The starting design, a 78-residue helical minibinder, was modelled with its third and fourth helices against an anti-sigma factor antagonist from Spongiactinospora.

Target sequence: MDDDTLTIATATRHGVLVVRPAGRLVWNTAGIWHSWLETLPQDRLDGPVLIDLAELAFLDATGVSCLINAHRHLRRPGAAVAFARPGARVTRWLQVTGLLALLPVFDTTEAALRSLLRPMVTP

Starting binder sequence: MDLFELLDKIESDDDFTSEEFKEFLKEAKKYYKRNGLEKQFRVFEKFFENVDLDSEGYKKAARALIIIVDFIVRSLER

The two are predicted to dock like this:
């Protein structure tokens, strides 16, 4: 098995673009992630995005920076970004770096979808 | 130059030198110590423990740390 592979699947659920990286998001696969992100059509970025981490086996520091950059680049006024289902290794990296408290990370896709689909109403 | 000035400069230039990265590490460590986050900074130092340092590998690891620290410290400052 090639340890340094990354594939990216997408789907739409309830109007949310669901992005699911699989494999290892690390220094030598980050280019795959960046190329994929650059090819997203702008009309797919007009709504909320869920990044589903369930099949992501490993991150290094570069991989974590990729997730931060995706959160920054995919977030738009009125369209949030969330992360769901990090495995134990990914969760630990987010915990020890302090990012788990700063990024919208959910244990289940259902919780993430609820958060993303809440109406944005401000008084 | 303080941490936020370094971060702004690196972002504006979309690049950095080895000297700028060393200063970034020095200022970031001071920032984390001042904010009671020394244990978190040790985690970041471990990011380099197993880095294969040719010039591209070193630069990628350094850029990643800068991005992570930038996000964290600006989130803390609101």
């Amino acid at each position: 098995m090639d340890d340094d592979t990354l594939t990216i699947a997408t789907a739409t659920r309830h109007g949310v673009l669901v992005v699911r990286p699989a494999g290892r998001l690390v220094w030598n696969t980050a280019g795959i992630w960046h190329s994929w992100l650059e090819t997203l059509p702008q009309d797919r970025l007009d709504g909320p995005v869920l990044i589903d981490l369930a099949e992501l086996a490993f991150l290094d520091a570069t991989g974590v920076s990729c997730l931060i950059n995706a959160h920054r680049h995919l977030r738009r006024p009125g369209a949030a970004v969330a992360f769901a289902r990090p495995g134990a290794r990914v969760t630990r990296w987010l915990q020890v770096t302090g990012l788990l408290a700063l990024l919208p990370v959910f244990d289940t896709t259902e919780a993430a979808l609820r958060s993303l689909l809440r109406p944005m109403v401000t008084p | 130059m303080d941490l936020f000035e370094l971060l702004d400069k690196i972002e504006s230039d979309d690049d950095f030198t080895s000297e700028e990265f060393k200063e970034f590490l020095k200022e970031a460590k001071k920032y984390y110590k001042r904010n009671g986050l020394e244990k978190q900074f040790r985690v970041f130092e471990k990011f380099f423990e197993n880095v294969d340092l040719d010039s591209e590998g070193y630069k990628k690891a350094a850029r990643a740390l800068i991005i992570i620290v930038d996000f964290i410290v600006r989130s803390l400052e609101r």

From helix 3, Val43, Phe44 and Phe47 rested on the target's Val96, Thr97 and Trp93, respectively. Helix 4 followed the target surface from Ala61 to Arg72, and set its own Phe71, Ile72 and Ser75 against a patch of target leucines. All structures and effects described here are model predictions, untested by experiment. Each round changed the best binder so far, the incumbent, and was compared with it.

In round 1, Gly57Glu was predicted to improve binding greatly. Glycine had made no lasting contact, whereas glutamate lay against the target's Trp27, and the binder's Glu56 and Lys60 now engaged that residue too, Lys60 with a hydrogen bond to its backbone. Covering the large indole ring apparently outweighed any repulsion from the target's nearby Asp60. This variant became the incumbent.

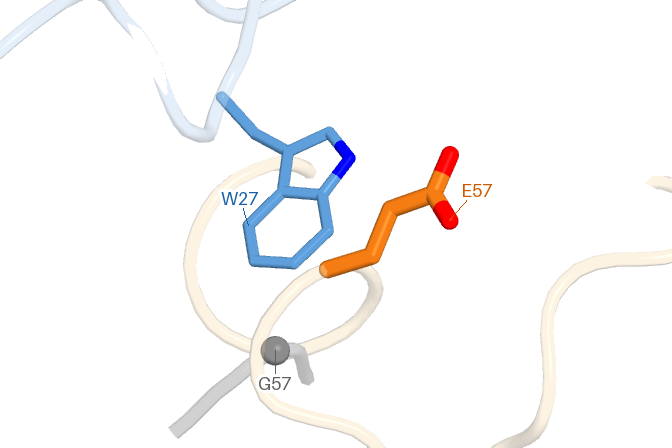
Gly57Glu beside target Trp27, with the old side chain in gray, the new in orange and target residues in blue. These views use one predicted model apiece and draw its polar contacts as dashes; a bond that most other predictions lack is treated as absent in the text.

Round 2, Ala61Gln+Asp70Gly+Phe71Tyr, scored level with the incumbent and was not kept. Gln61 hydrogen-bonded to the target's Asp60 and Thr62, and Tyr71 to the target's His71, while Gly70 gave up the salt bridge to target Arg72. Gains and losses may have cancelled.

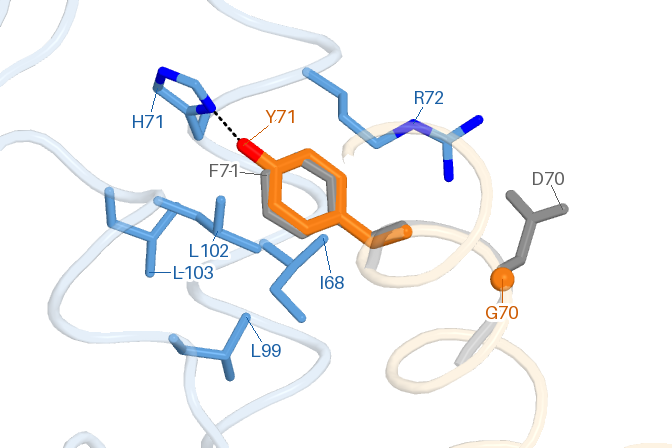
Phe71Tyr and Asp70Gly with target Ile68, His71, Arg72 and neighboring leucines.

Gln40Ala alone, in round 3, brought a large predicted loss, leaving no reliable binding pose. The helix 3 glutamine had only grazed the target's Val96, Thr97 and Gly98, so its contacts do not explain its importance.

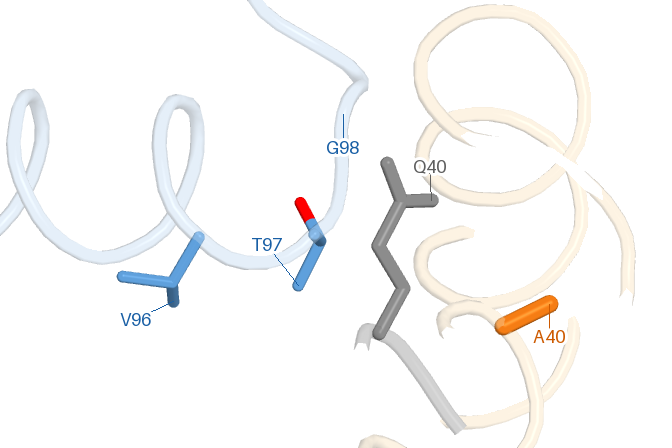
Gln40Ala, overlaid on the incumbent's pose, with target Val96, Thr97 and Gly98.

Val43Leu+Lys60Arg+Ile67Thr came out far behind in the prediction for round 4. Each new side chain kept its predecessor's partner, but position 60 lost its hydrogen bond to the backbone of target Trp27, and the binder's Glu56 left that residue. A looser hold there may have contributed, as may the more polar threonine.

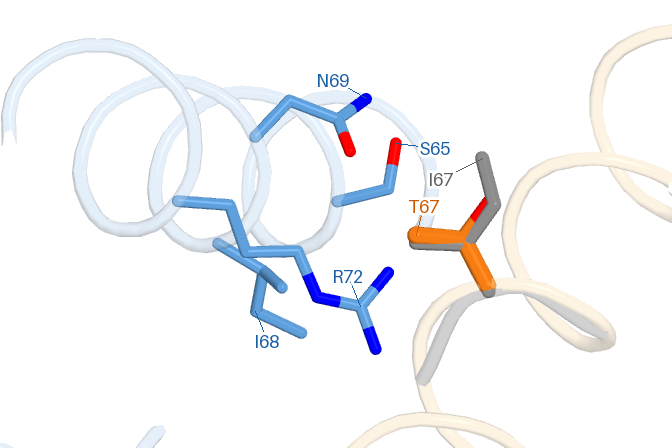
Ile67Thr with target Ser65, Ile68, Asn69 and Arg72.

In round 5, Val43Phe+Phe71Trp+Ser75Leu was computed to be strongly unfavorable, and the binder could not be placed with confidence. All three changes enlarged residues already in contact with the target, at its Val96 or around its Leu102, which suggests overcrowding.

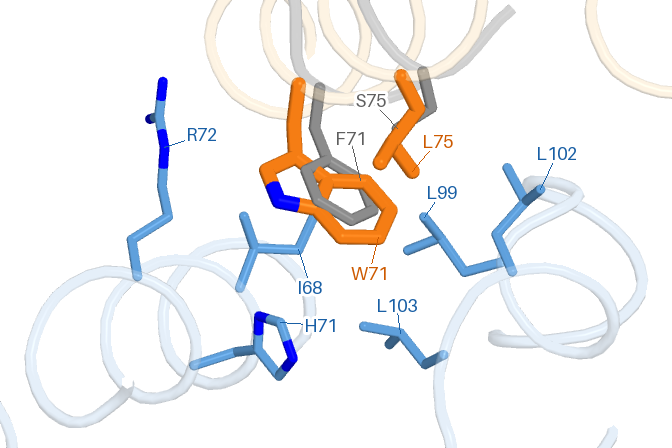
Phe71Trp and Ser75Leu with target Ile68, His71, Arg72 and neighboring leucines.

Round 6 tested Glu56Tyr, which was inferior by the score. Tyrosine still touched the target's Trp27, but the hydrogen bond from binder Lys60 to that residue's backbone disappeared. The bulky ring may have disturbed the local fit.

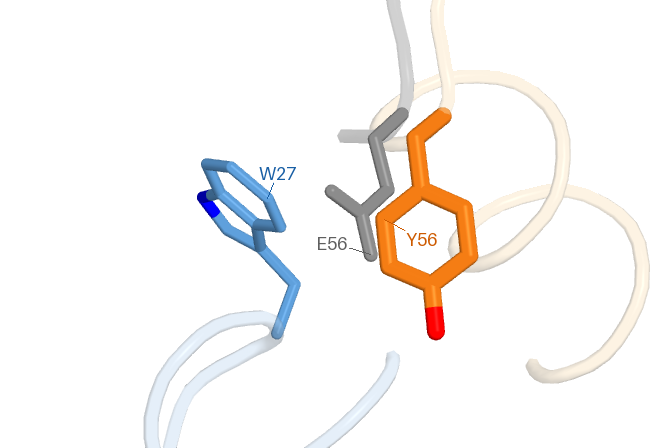
Glu56Tyr beside target Trp27.

Gln40Trp+Phe44Arg+Phe47Tyr, in round 7, was predicted to impair binding severely and gave no dependable pose. The phenylalanines had lain on the target's Thr97 and Trp93. Putting charge and polarity into these contacts could be costly, although the replacement of Gln40 might alone have sufficed.

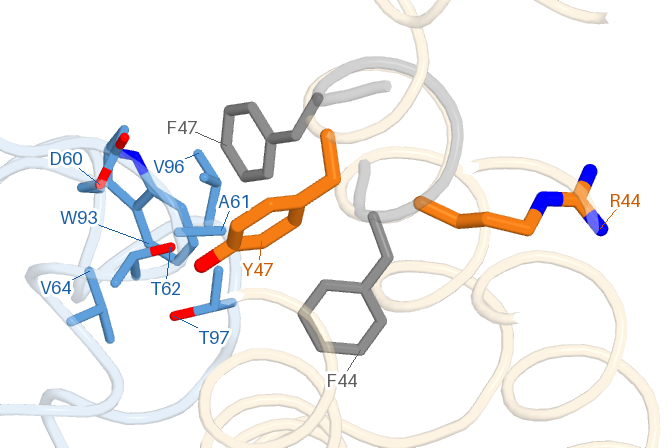
Phe47Tyr and Phe44Arg, overlaid on the incumbent's pose, near target Trp93, Val96 and Thr97.

Round 8 brought a predicted gain with Ala61Asn+Ala64Gly+Phe71Tyr, which became the incumbent. Where Ala61 had scarcely reached the target, asparagine hydrogen-bonded to the target's Asp60 and Thr62 and to the backbone of its Ala61 and Thr62. Tyr71 kept its ring among the target's leucines and added hydrogen bonds to target His71 and the Leu102 backbone. Gly64 touched the target only lightly, and the bond from Lys60 to the target's Trp27 backbone was lost.

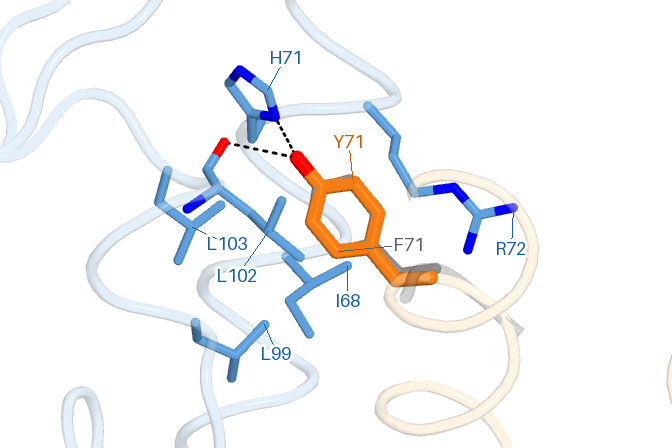
Phe71Tyr with target Ile68, His71, Arg72, Leu99, Leu102 and Leu103.

The reversion Gly64Ala came out behind in the prediction in round 9, although it restored packing on the target's Ala61 and Thr62. Glycine itself was therefore preferred in this background, perhaps because having no side chain let helix 4 settle better against the target.

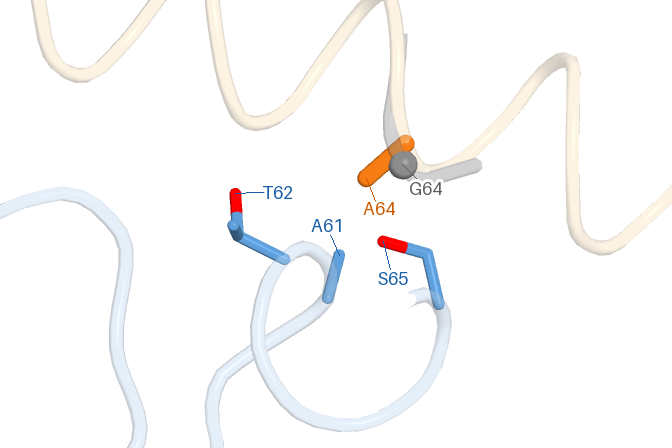
Gly64Ala with target Ala61, Thr62 and Ser65.

In round 10, Gln40Ala+Ile67Val was far inferior by the score. The pose shifted, neither new residue kept a steady contact, and Tyr71 lost its hydrogen bonds and its packing on target Arg72. Since Gln40Ala had been damaging alone, the result said little about valine.

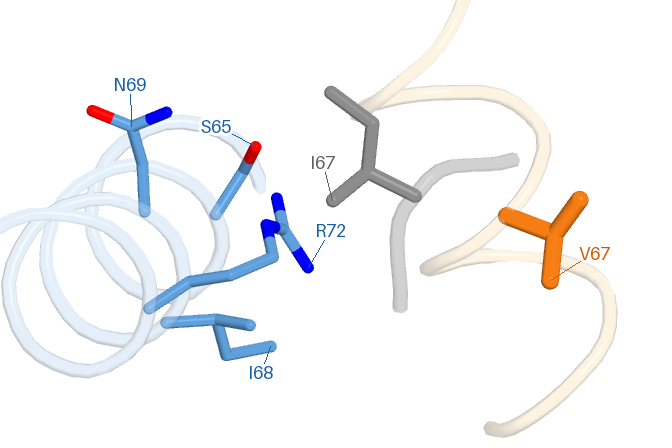
Ile67Val with target Ser65, Ile68, Asn69 and Arg72.

A large predicted loss followed Asn61His+Ile68Val in round 11. Histidine leaned on the target's Trp27 and Asp60 without any of asparagine's hydrogen bonds, and the shorter Val68 no longer reached target Ala61 or Trp93. The binder's Glu56 also left target Trp27. Polar and nonpolar losses may both have mattered.

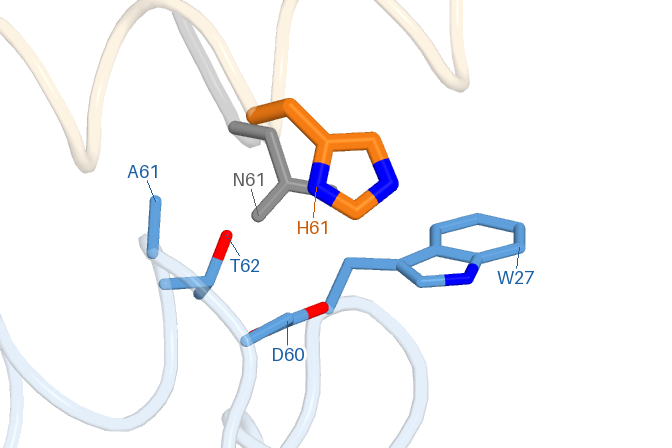
Asn61His with target Trp27, Asp60, Ala61 and Thr62.

Round 12, Gln40Ala+Phe47Ser+Leu65Ile, was computed to be highly unfavorable, with no trustworthy pose. Phe47 and Leu65 had only brushed the target's Ala61, and any effect of changing them could not be separated from that of Gln40Ala.

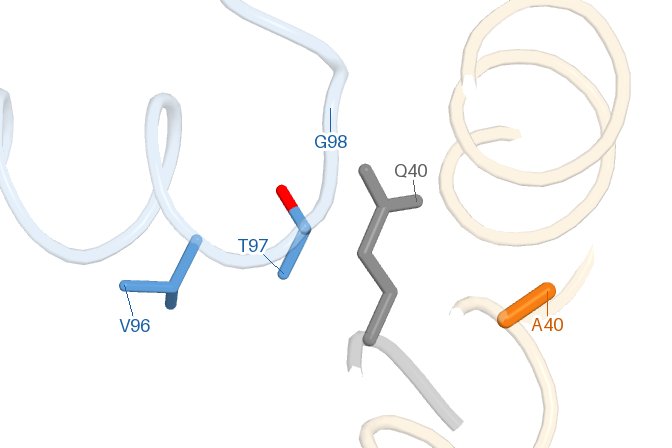
Gln40Ala, overlaid on the incumbent's pose, near target Val96, Thr97 and Gly98.

Lys60Met+Asp70Ala left predicted binding essentially unchanged in round 13 and was set aside. Methionine preserved the packing on target Trp27 and the main-chain hydrogen bond to target Thr62, while alanine removed the salt bridge to target Arg72. Neither charge appeared essential, and exposed salt bridges often contribute little.

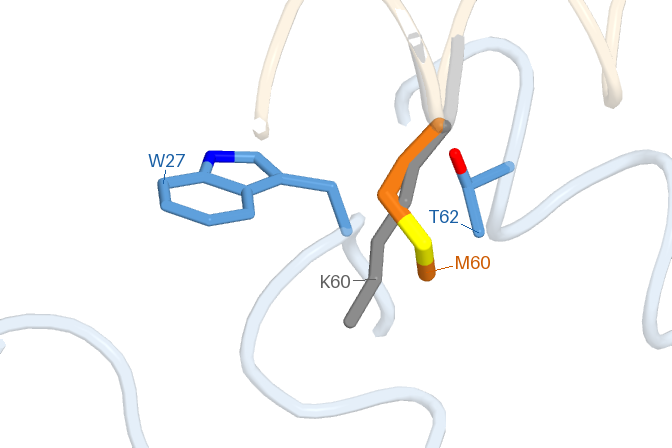
Lys60Met with target Trp27 and Thr62.

In round 14, Phe44Tyr+Asn61Lys+Ile72Gln fell far behind in the prediction. Tyr44 and Gln72 gained hydrogen bonds to the target backbone at Thr97 and Gly98, respectively, but position 72 lost its contact with target Leu99. Lys61 lay on target Trp27 and abandoned asparagine's hydrogen bonds. The new bonds evidently did not compensate.

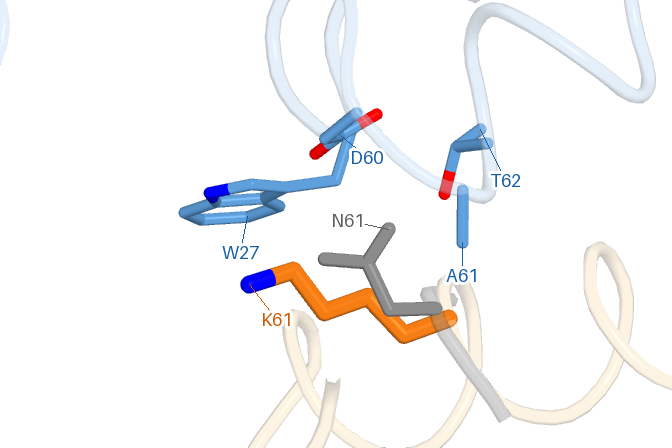
Asn61Lys with target Trp27, Asp60, Ala61 and Thr62.

The charge reversal Glu57Lys, in round 15, was computed to be neutral and was not retained. Lysine packed on the target's Trp27 as glutamate had, although Tyr71 lost its bond to the target's Leu102 backbone. Position 57 thus seemed to need a side chain that reached the indole, whichever its charge.

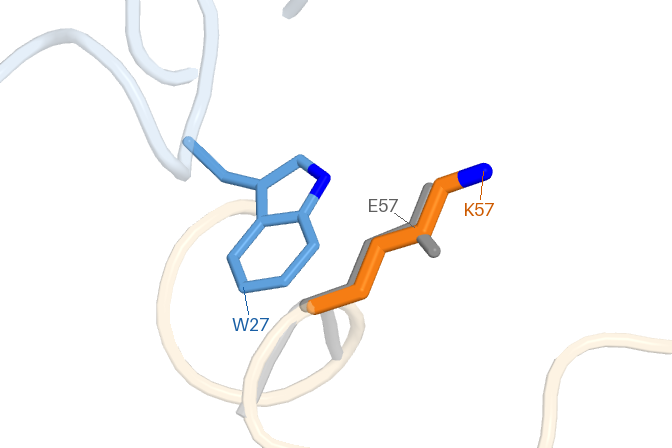
Glu57Lys beside target Trp27.

Round 16, Lys60Ser+Ile67Val, was superior by the score and became the incumbent. Serine retained the contact with target Trp27 and the main-chain bond to target Thr62, and its hydroxyl bonded to that threonine as Asn61 gave up a bond to it. Val67 touched the target's Ile68 as well as Ser65. The smaller residues may have fitted more snugly, but neither was tested alone.

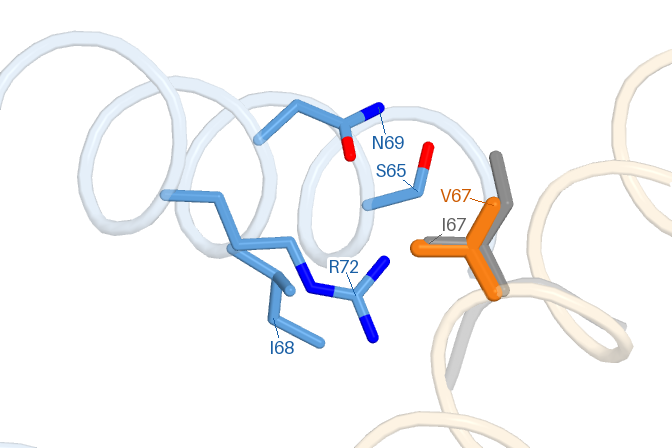
Ile67Val with target Ser65, Ile68, Asn69 and Arg72.

Gln40Ala+Glu45Leu+Ser75Ala produced a large predicted loss in round 17, and no convincing pose emerged. Glu45 had made no stable contact, while Ser75 had rested on target Leu102. Gln40Ala was again the likeliest cause.

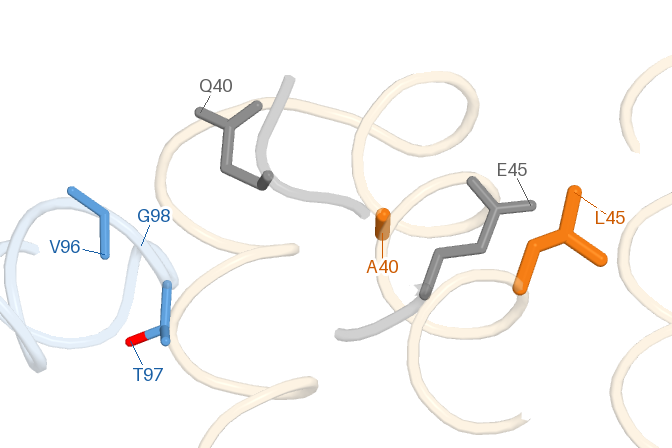
Glu45Leu and Gln40Ala, overlaid on the incumbent's pose, with target Val96, Thr97 and Gly98.

In round 18, Lys22Asp+Phe44Ile+Leu53Pro was predicted to impair binding. Position 44 exchanged the target's Thr97 for its Val96, and binder Ile68 gained contact with target Leu99. Positions 22 and 53, in helix 2 and a loop, made no steady target contact, so any effect of theirs was presumably indirect, through the binder's fold.

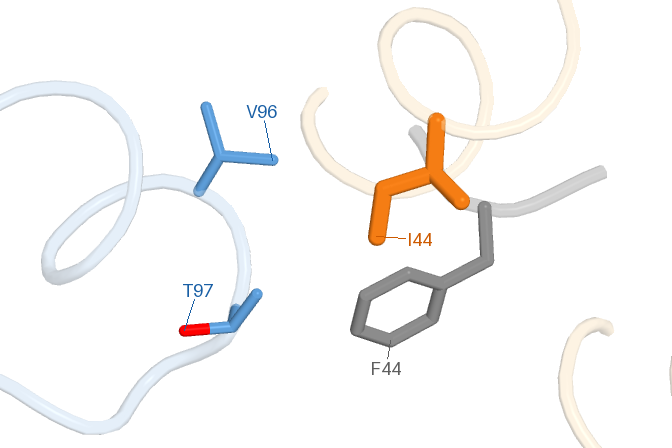
Phe44Ile with target Val96 and Thr97.

Round 19, Asn35His+Phe44Ile+Ser75Ala, drew level in the prediction, and the incumbent stood. His35 stayed clear of the target, Ile44 touched both its Val96 and Thr97, and Ala75 remained on its Leu102, while binder Ile72 moved from that leucine to target Gly98. Isoleucine at 44 and alanine at 75 therefore seemed tolerable, at least in this combination.

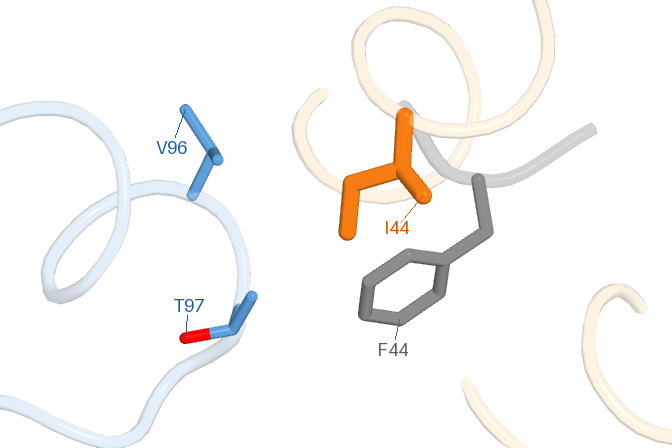
Phe44Ile with target Val96 and Thr97.

The best design overall was that of round 16, carrying Gly57Glu+Lys60Ser+Ala61Asn+Ala64Gly+Ile67Val+Phe71Tyr. It was far superior to the start by the score, and its interface was predicted with confidence.

Final binder sequence: MDLFELLDKIESDDDFTSEEFKEFLKEAKKYYKRNGLEKQFRVFEKFFENVDLDSEEYKSNARGLIVIVDYIVRSLER

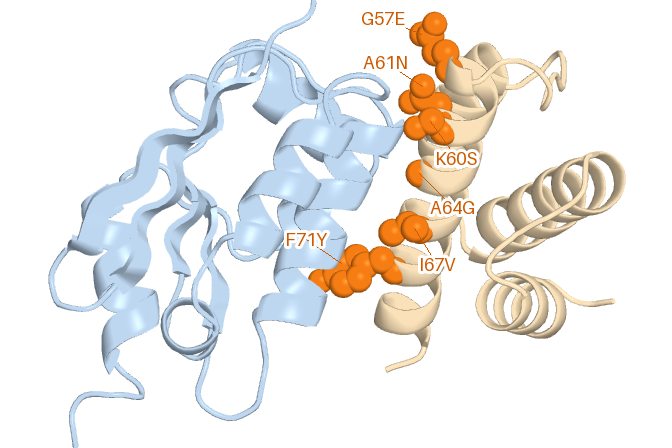
The final complex, with the target in pale blue, the binder in pale orange and side chains that differ from the start as orange spheres.

For this target, the predictions favored an interface carried mainly by helix 4. At one end, binder positions 56, 57 and 60 covered the target's Trp27, with glutamate preferred to tyrosine at 56 and a long side chain of either charge at 57. Beside them, Ser60 and Asn61 supplied short polar groups for the target's Asp60-to-Thr62 segment, and glycine was preferred to alanine at 64. Further along, the favored design had aliphatic residues at 67, 68 and 72, a small residue at 75, and a tyrosine at 71 that combined packing on the target's leucines with a hydrogen bond to its His71. The salt bridge from Asp70 appeared dispensable. On helix 3, the predictions favored hydrophobic residues at 43 and 44 against the target's Val96 and Thr97, and keeping Gln40, since every variant lacking it fared much worse. They also argued against histidine or lysine at 61, added bulk at 43, 71 and 75, and charged or polar residues at 44, 67 and 72, although these were tested only in combination with other changes.